The starting design is a 93-residue helical minibinder set against the phosphocarrier protein HPr from Actinomycetes.

Target sequence: MAQRRVTVESEVGLHARPAALFVEAAAKGGGEVTVAKGEGTPVSAKSILAVMGLDVRKGDEIVISADGEDAEELLGRLVEIANAG

Starting design: SEKEPFRKFLEKFKGRMEDKLASILKKVIEKGKNAKEVVKYFLEEVKKNEFSEDDQVFIAAFIDLLMVKGIPVPEELKELKKRILKEVAENHQ

Co-folded model of the target and the binder:
């Protein structure tokens, strides 16, 4: 399992289009992919309801975790999406 | 109650969605006597209205809520959710 801790720089956070991009990218991961806000309970990053339900905003810290052979590459893409405005 | 998840969804997201979608969701939740009617009225409104890309993502999330709560979901809504997420992710503008 690989993990990244990132402060979200996107002006809209993980809502609407960035959230859809995030979920679609996570869905291509073969293993489990989760995201948590701060010290909160992780939710599936493959669920648009769950991701938007975290209410991640600019300046919030999130922890993204991924399993599988390509986990490091996937995490890089997910961090990039979280930081894209 | 059977409609409480819908009210919680609306309260959580109404500040982030456009007024049109928020008003539609409020109307269908109040008009439906049970979850099945809420879904019926929701489908009717989605079919006759146009929404921004951002609001379409909230529509996809509402459909996800139905699945998570074990509420029967018409196939049309399942396909709509898939299409929204794929198309929004493919659009870069």
């Amino acid at each position: 399992m690989a993990q990244r801790r990132v402060t979200v720089e996107s002006e809209v956070g993980l809502h609407a289009r960035p959230a859809a991009l995030f979920v679609e990218a996570a869905a291509k991961g073969g293993g489990e992919v989760t995201v948590a806000k701060g010290e909160g309970t992780p939710v599936s990053a493959k669920s648009i309801l769950a991701v938007m339900g975290l209410d991640v905003r600019k300046g919030d810290e999130i922890v993204i975790s991924a399993d599988g052979e390509d986990a490091e590459e996937l995490l890089g893409r997910l961090v990039e999406i979280a930081n894209a405005g | 109650s059977e409609k409480e998840p819908f009210r919680k969804f609306l309260e959580k997201f109404k500040g982030r969605m456009e007024d049109k979608l928020a008003s539609i969701l409020k109307k269908v939740i109040e008009k439906g006597k049970n979850a099945k009617e809420v879904v019926k009225y929701f489908l009717e409104e989605v079919k006759k209205n146009e929404f921004s890309e951002d609001d379409q993502v909230f529509i996809a999330a509402f459909i996800d809520l139905l699945m998570v709560k074990g509420i029967p979901v018409p196939e049309e809504l399942k396909e709509l959710k898939k299409r929204i997420l794929k198309e929004v992710a493919e659009n870069h503008q």

Binder helix 4 lies across the target's Ala16 and a hydrophobic patch formed by Ile48, Leu49 and Met52. Helix 1 meets the same patch and reaches target Asp55, while helix 5 rests along the target helix bearing Arg17, Ala20, Leu21 and Glu24. All structures and binding outcomes here are computed, with no experiment behind them. Each trial mutates the baseline, the best binder so far.

## Trial 1: D64E

Status of D64E: predicted affinity improves over the starting design. On helix 4, Asp64 hydrogen-bonds to target Ser47 and the backbone of Ile48 and Leu49. Glutamate gives up the Ile48 backbone bond but keeps the others and packs against Ser47, so its extra methylene may seat the carboxylate more comfortably. D64E enters the baseline.

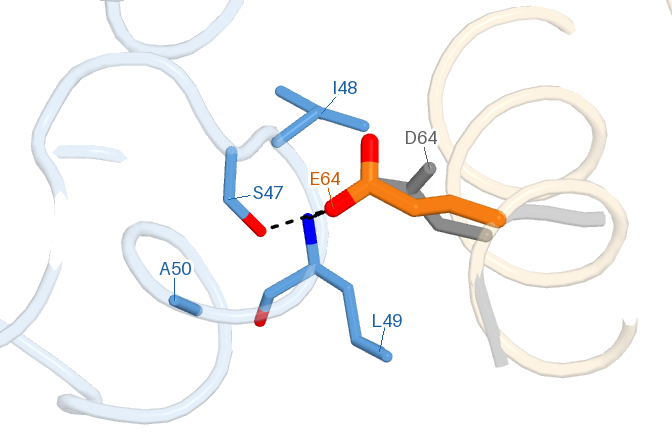
D64E, with the old side chain gray, the new one orange, and target Ser47, Ile48, Leu49 and Ala50 blue. The close-ups each come from a single predicted structure, whose polar contacts are dashed; the description keeps to bonds found in a majority of the models.

## Trial 2: K12L and E53Q

This pair is likely neutral for predicted binding. On helix 1, Leu12 loses the lysine's hydrogen bond to the backbone of target Gly53, while on helix 4, Gln53 makes closer contact with target Arg17 than glutamate does. The effects may cancel, or both may be small. The baseline stands.

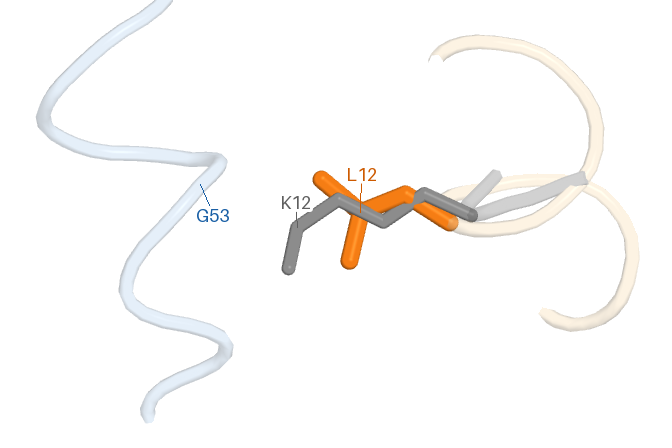
K12L beside target Gly53.

## Trial 3: D54W and V57W

In the prediction, these mutations seem to hurt badly. Both helix 4 tryptophans touch target Ala16, but position 57 trades target Ile48 for Arg17, and binder Leu85 also loses Ile48. The bulky rings may wedge the binder off the hydrophobic patch, though neither can be blamed alone. Both are dropped.

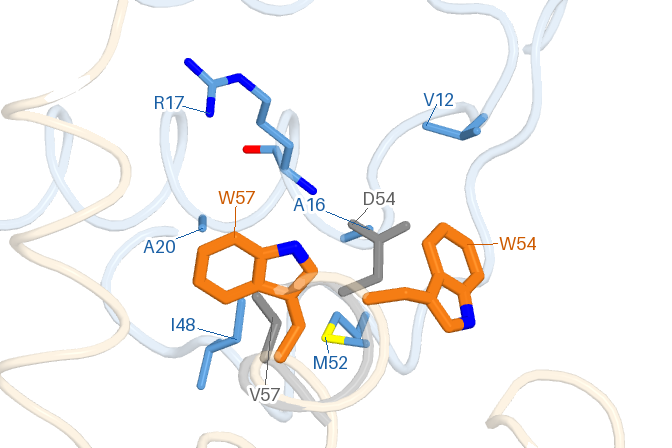
D54W and V57W among target Ala16, Arg17, Ala20, Ile48 and Met52.

## Trial 4: L85V

With L85V, predicted affinity falls below the baseline. Leu85 on helix 5 rests against target Ala20, Glu24 and Ile48, whereas valine only grazes the first two and loses Ile48. It is still hydrophobic but apparently too short to span the gap, so leucine stays.

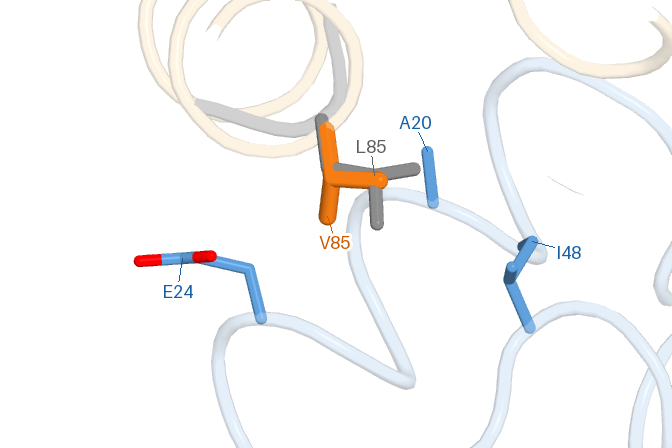
L85V facing target Ala20, Glu24 and Ile48.

## Trial 5: F13M

F13M is expected to be neutral for binding. Methionine keeps this helix 1 position against target Met52, although binder Ala61 loses touch with target Leu49. A long, flexible hydrophobe can apparently stand in for the ring. With nothing gained, Phe13 remains.

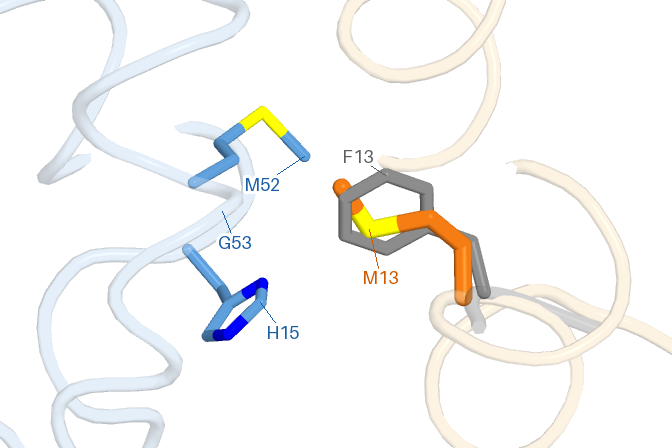
F13M near target His15, Met52 and Gly53.

## Trial 6: V88I

The V88I mutation seems to do nothing for modelled affinity. Both side chains reach from helix 5 to target Arg17 and Ala20, suggesting that the extra carbon fits but adds little. The baseline keeps valine.

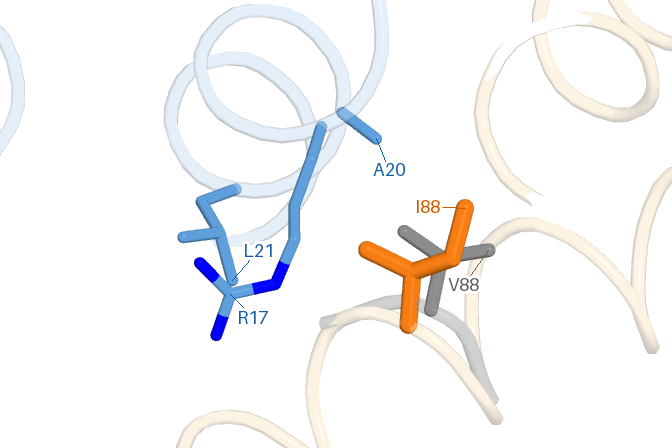
V88I alongside target Arg17, Ala20 and Leu21.

## Trial 7: K86H and A89K

Status of K86H with A89K: computed affinity is retained. On helix 5, position 86 only skims target Glu24 either way. Lys89 gives up alanine's packing against target Leu21 and Glu24 and merely brushes Arg17 and Leu21, so this edge of the interface appears tolerant. Neither mutation is kept.

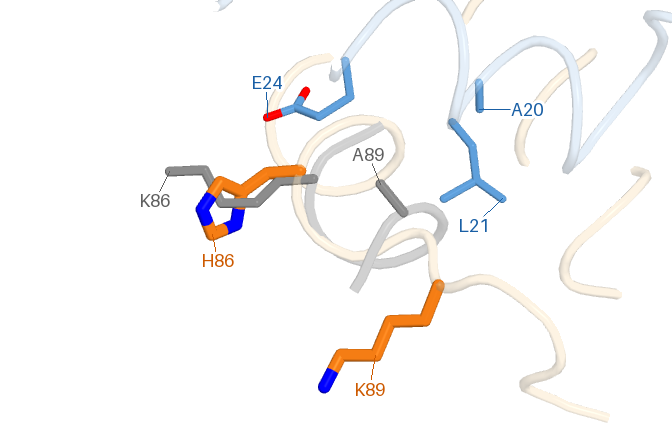
K86H and A89K near target Ala20, Leu21 and Glu24.

## Trial 8: F13I

F13I is likely detrimental to predicted binding. Isoleucine loses target Met52 and hardly reaches His15. Binder Ala61 also leaves target Leu49, but that happens without penalty in F13M. The better explanation is therefore that a shorter, beta-branched side chain cannot cover Met52. Phe13 stays.

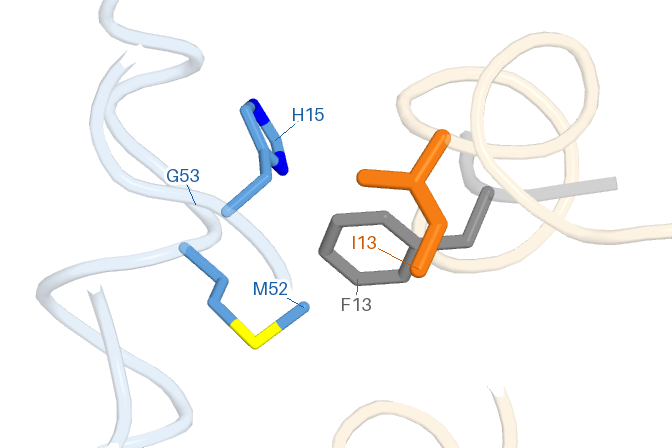
F13I near target His15, Met52 and Gly53.

## Trial 9: E53D

E53D seems to make no difference to predicted binding. Aspartate keeps the negative charge and packs against target Arg17, which glutamate only grazes. As in trial 2, closer contact here comes with no evident benefit, and the baseline is unchanged.

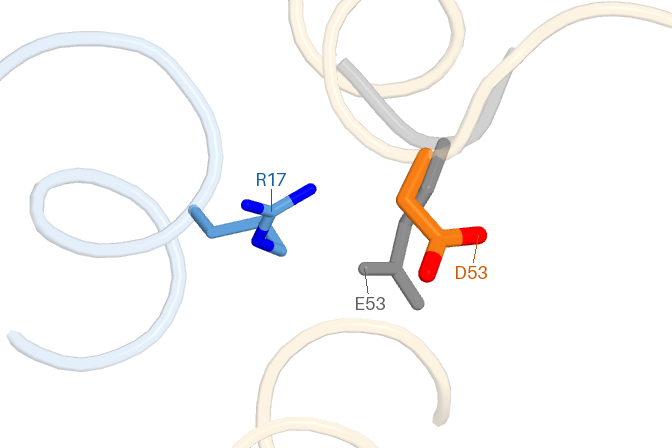
E53D beside target Arg17.

## Trial 10: A61M

With A61M, predicted affinity rises above the baseline. Ala61 on helix 4 touches only target Leu49, while methionine spreads across Ile48, Leu49 and Met52. Its flexible, nonpolar chain probably fills space that alanine leaves empty.

The surrounding contacts shift too: binder Phe13 gains target Leu49, binder Arg16 hydrogen-bonds to the backbone of target Met52, and binder Val57 releases target Ala20 and Met52. A61M is carried forward.

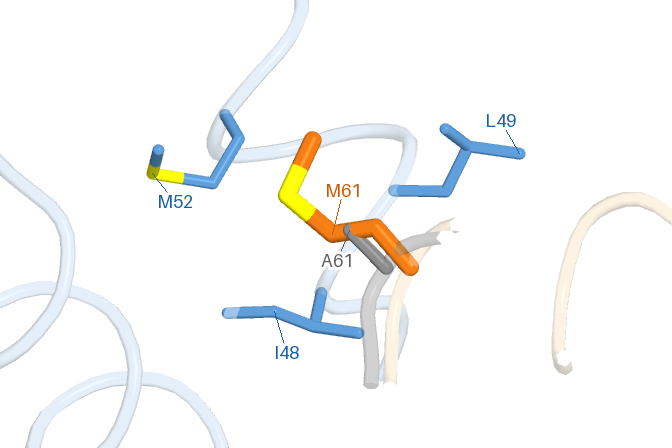
A61M facing target Ile48, Leu49 and Met52.

## Trial 11: R16S and M61L

Together, these are predicted to be highly detrimental to binding. In the baseline, Arg16 on helix 1 forms a salt bridge with target Asp55, and Met61 covers the hydrophobic patch. The variant cannot be placed reliably on the target, so its contacts are unknown and the two effects cannot be separated. Both are discarded.

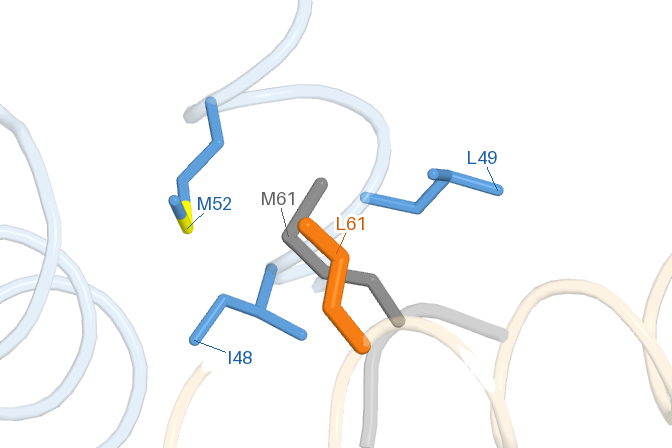
M61L with target Ile48, Leu49 and Met52.

## Trial 12: N34S

The N34S mutation seems to leave computed affinity alone. Position 34 lies in a binder loop, where neither asparagine nor serine makes lasting contact with the target. Asn34 remains.

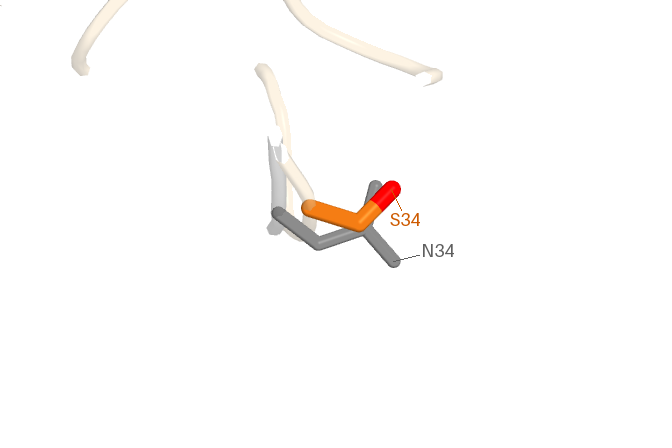
N34S, with no target residue near enough to draw.

## Trial 13: E64R

Status of E64R: predicted affinity is greatly diminished. Binder Glu64 hydrogen-bonds to target Ser47 and the Leu49 backbone, but with arginine no dependable bound arrangement emerges. The site is the start of a target helix, where exposed backbone NH groups generally welcome a carboxylate. A positively charged donor is probably a poor match, and Glu64 stays.

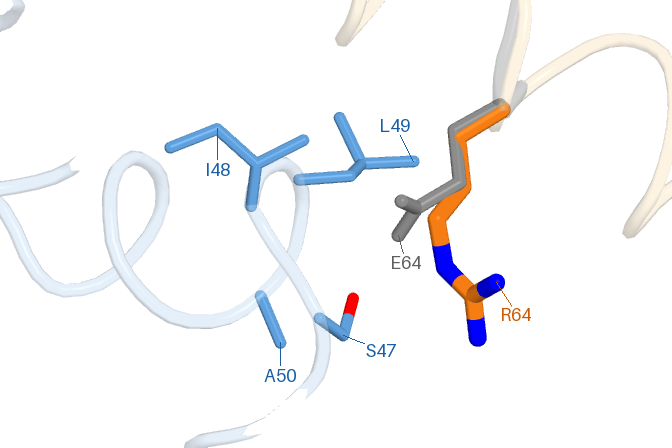
E64R laid onto the earlier design's pose, beside target Ser47, Ile48, Leu49 and Ala50.

## Trial 14: L65F

L65F is likely neutral for modelled binding. Either side chain lies against target Leu49 from helix 4. With the ring present, binder Val68 gains contact with that leucine while binder Phe9 and Phe13 lose it, so the packing seems merely redistributed. Leu65 is retained.

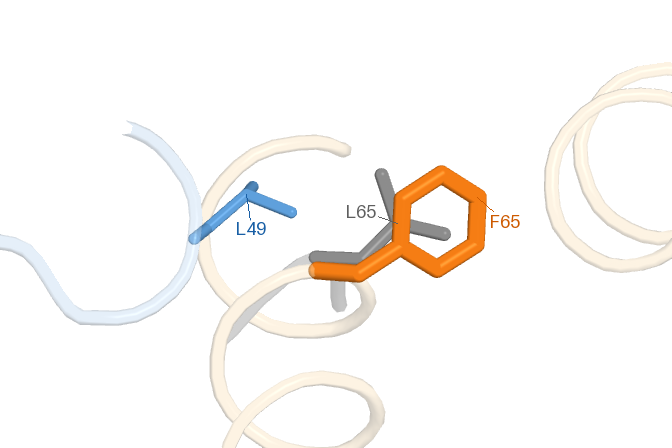
L65F next to target Leu49.

## Trial 15: L85Y

The L85Y mutation seems to hurt predicted binding. Tyrosine keeps target Ile48 but exchanges Glu24 for Val23, and binder Ala89 loses target Leu21 and Glu24. Where valine appears too short, tyrosine may be large enough to displace helix 5. It is not adopted.

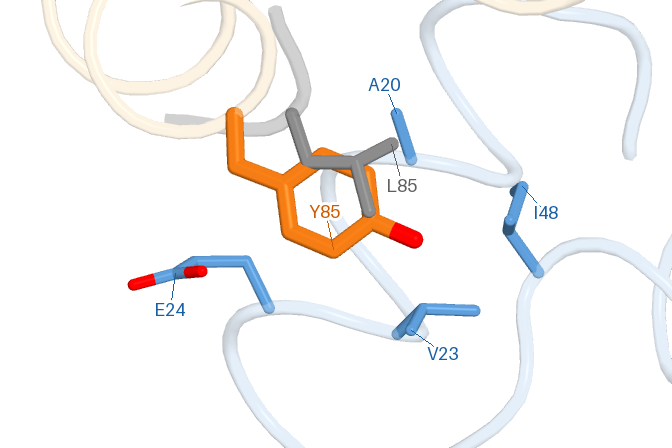
L85Y among target Ala20, Val23, Glu24 and Ile48.

## Trial 16: L85D

With L85D, computed affinity drops far below the baseline. Aspartate loses leucine's packing against target Ile48 and Glu24 and puts a negative charge near that glutamate. Binder Val88 and Ala89 also shed contacts. Repulsion probably compounds the loss of hydrophobic burial, and Leu85 stays.

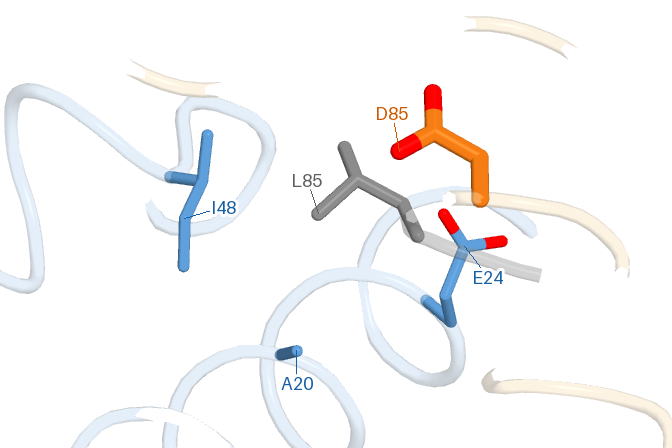
L85D facing target Ala20, Glu24 and Ile48.

## Trial 17: R16D and M61Y

This pair is expected to be strongly detrimental to binding. Binder Asp16 forms a salt bridge with target Arg57, replacing arginine's bonds to Asp55 and the Met52 backbone. Binder Tyr61 keeps target Leu49 and Met52 but misses Ile48, and binder Phe9 and Phe13 come off Leu49. The rigid ring may fit the patch poorly, although its effect is not isolated. Both mutations are rejected.

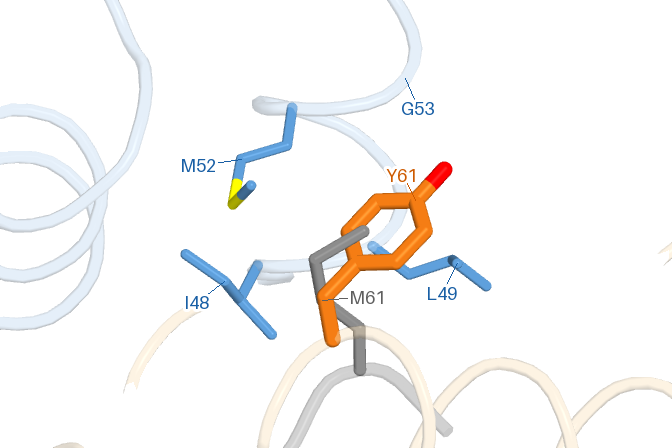
M61Y beside target Ile48, Leu49, Met52 and Gly53.

## Trial 18: L43M and H92N

In the prediction, these mutations seem to help. Position 43 on helix 3 has no stable target contact before or after. On helix 5, Asn92 keeps histidine's contact with target Arg17 but loses Pro18 and Leu21, and binder Glu53 loses a salt bridge to Arg17. These contacts do not explain the gain, and neither mutation can be credited alone. Both join the baseline.

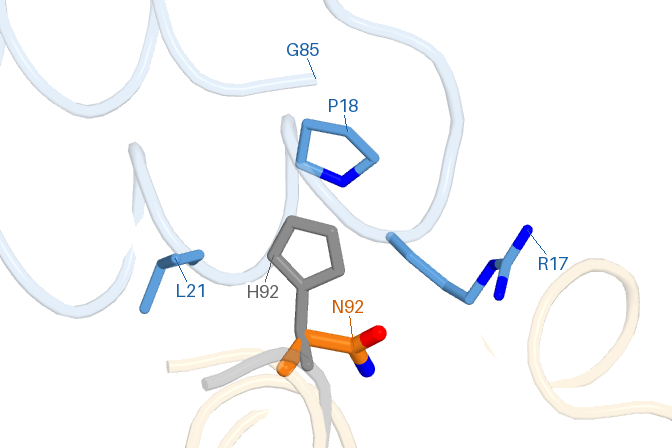
H92N near target Arg17, Pro18 and Leu21.

## Trial 19: R16Q

Status of R16Q: predicted affinity is retained. Glutamine only brushes target Met52 and Asp55, giving up arginine's backbone hydrogen bond and salt bridge. Those bonds thus appear dispensable, and their loss alone is unlikely to explain trials 11 and 17. The baseline keeps Arg16.

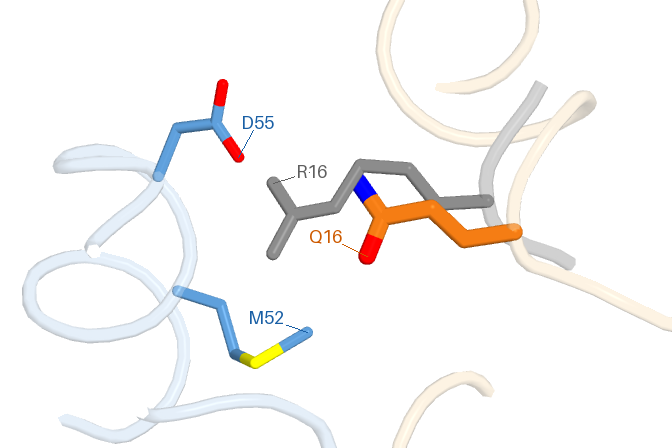
R16Q beside target Met52 and Asp55.

## The resulting design

The best design carries D64E, A61M, L43M and H92N, and its predicted binding is far better than that of the starting design.

Final sequence: SEKEPFRKFLEKFKGRMEDKLASILKKVIEKGKNAKEVVKYFMEEVKKNEFSEDDQVFIAMFIELLMVKGIPVPEELKELKKRILKEVAENNQ

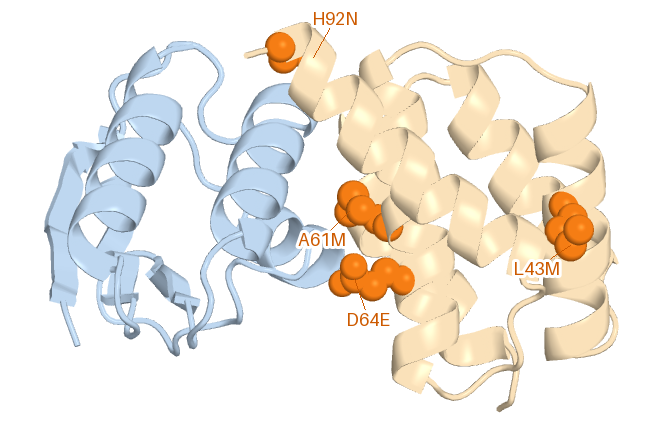
The final complex, with the target pale blue, the binder pale orange and the mutated side chains as orange spheres.

The predictions favor a binder that covers the target's Ile48, Leu49 and Met52 with well-fitted nonpolar side chains. That means methionine at binder position 61, phenylalanine or methionine at 13 to reach Met52, and leucine at 85 to reach Ile48. Beside this patch, they favor glutamate at binder position 64, hydrogen-bonded to target Ser47 and the Leu49 backbone. Binder positions 53, 65 and 88 accept modest changes, and 16 accepts glutamine. Met43 and Asn92 are supported only as a pair.

They disfavor a positive charge at binder position 64, isoleucine at 13, and a shorter, bulkier or especially an acidic residue at 85. The other changes to avoid are known only in combination: tryptophans at both 54 and 57, R16S with M61L, and R16D with M61Y.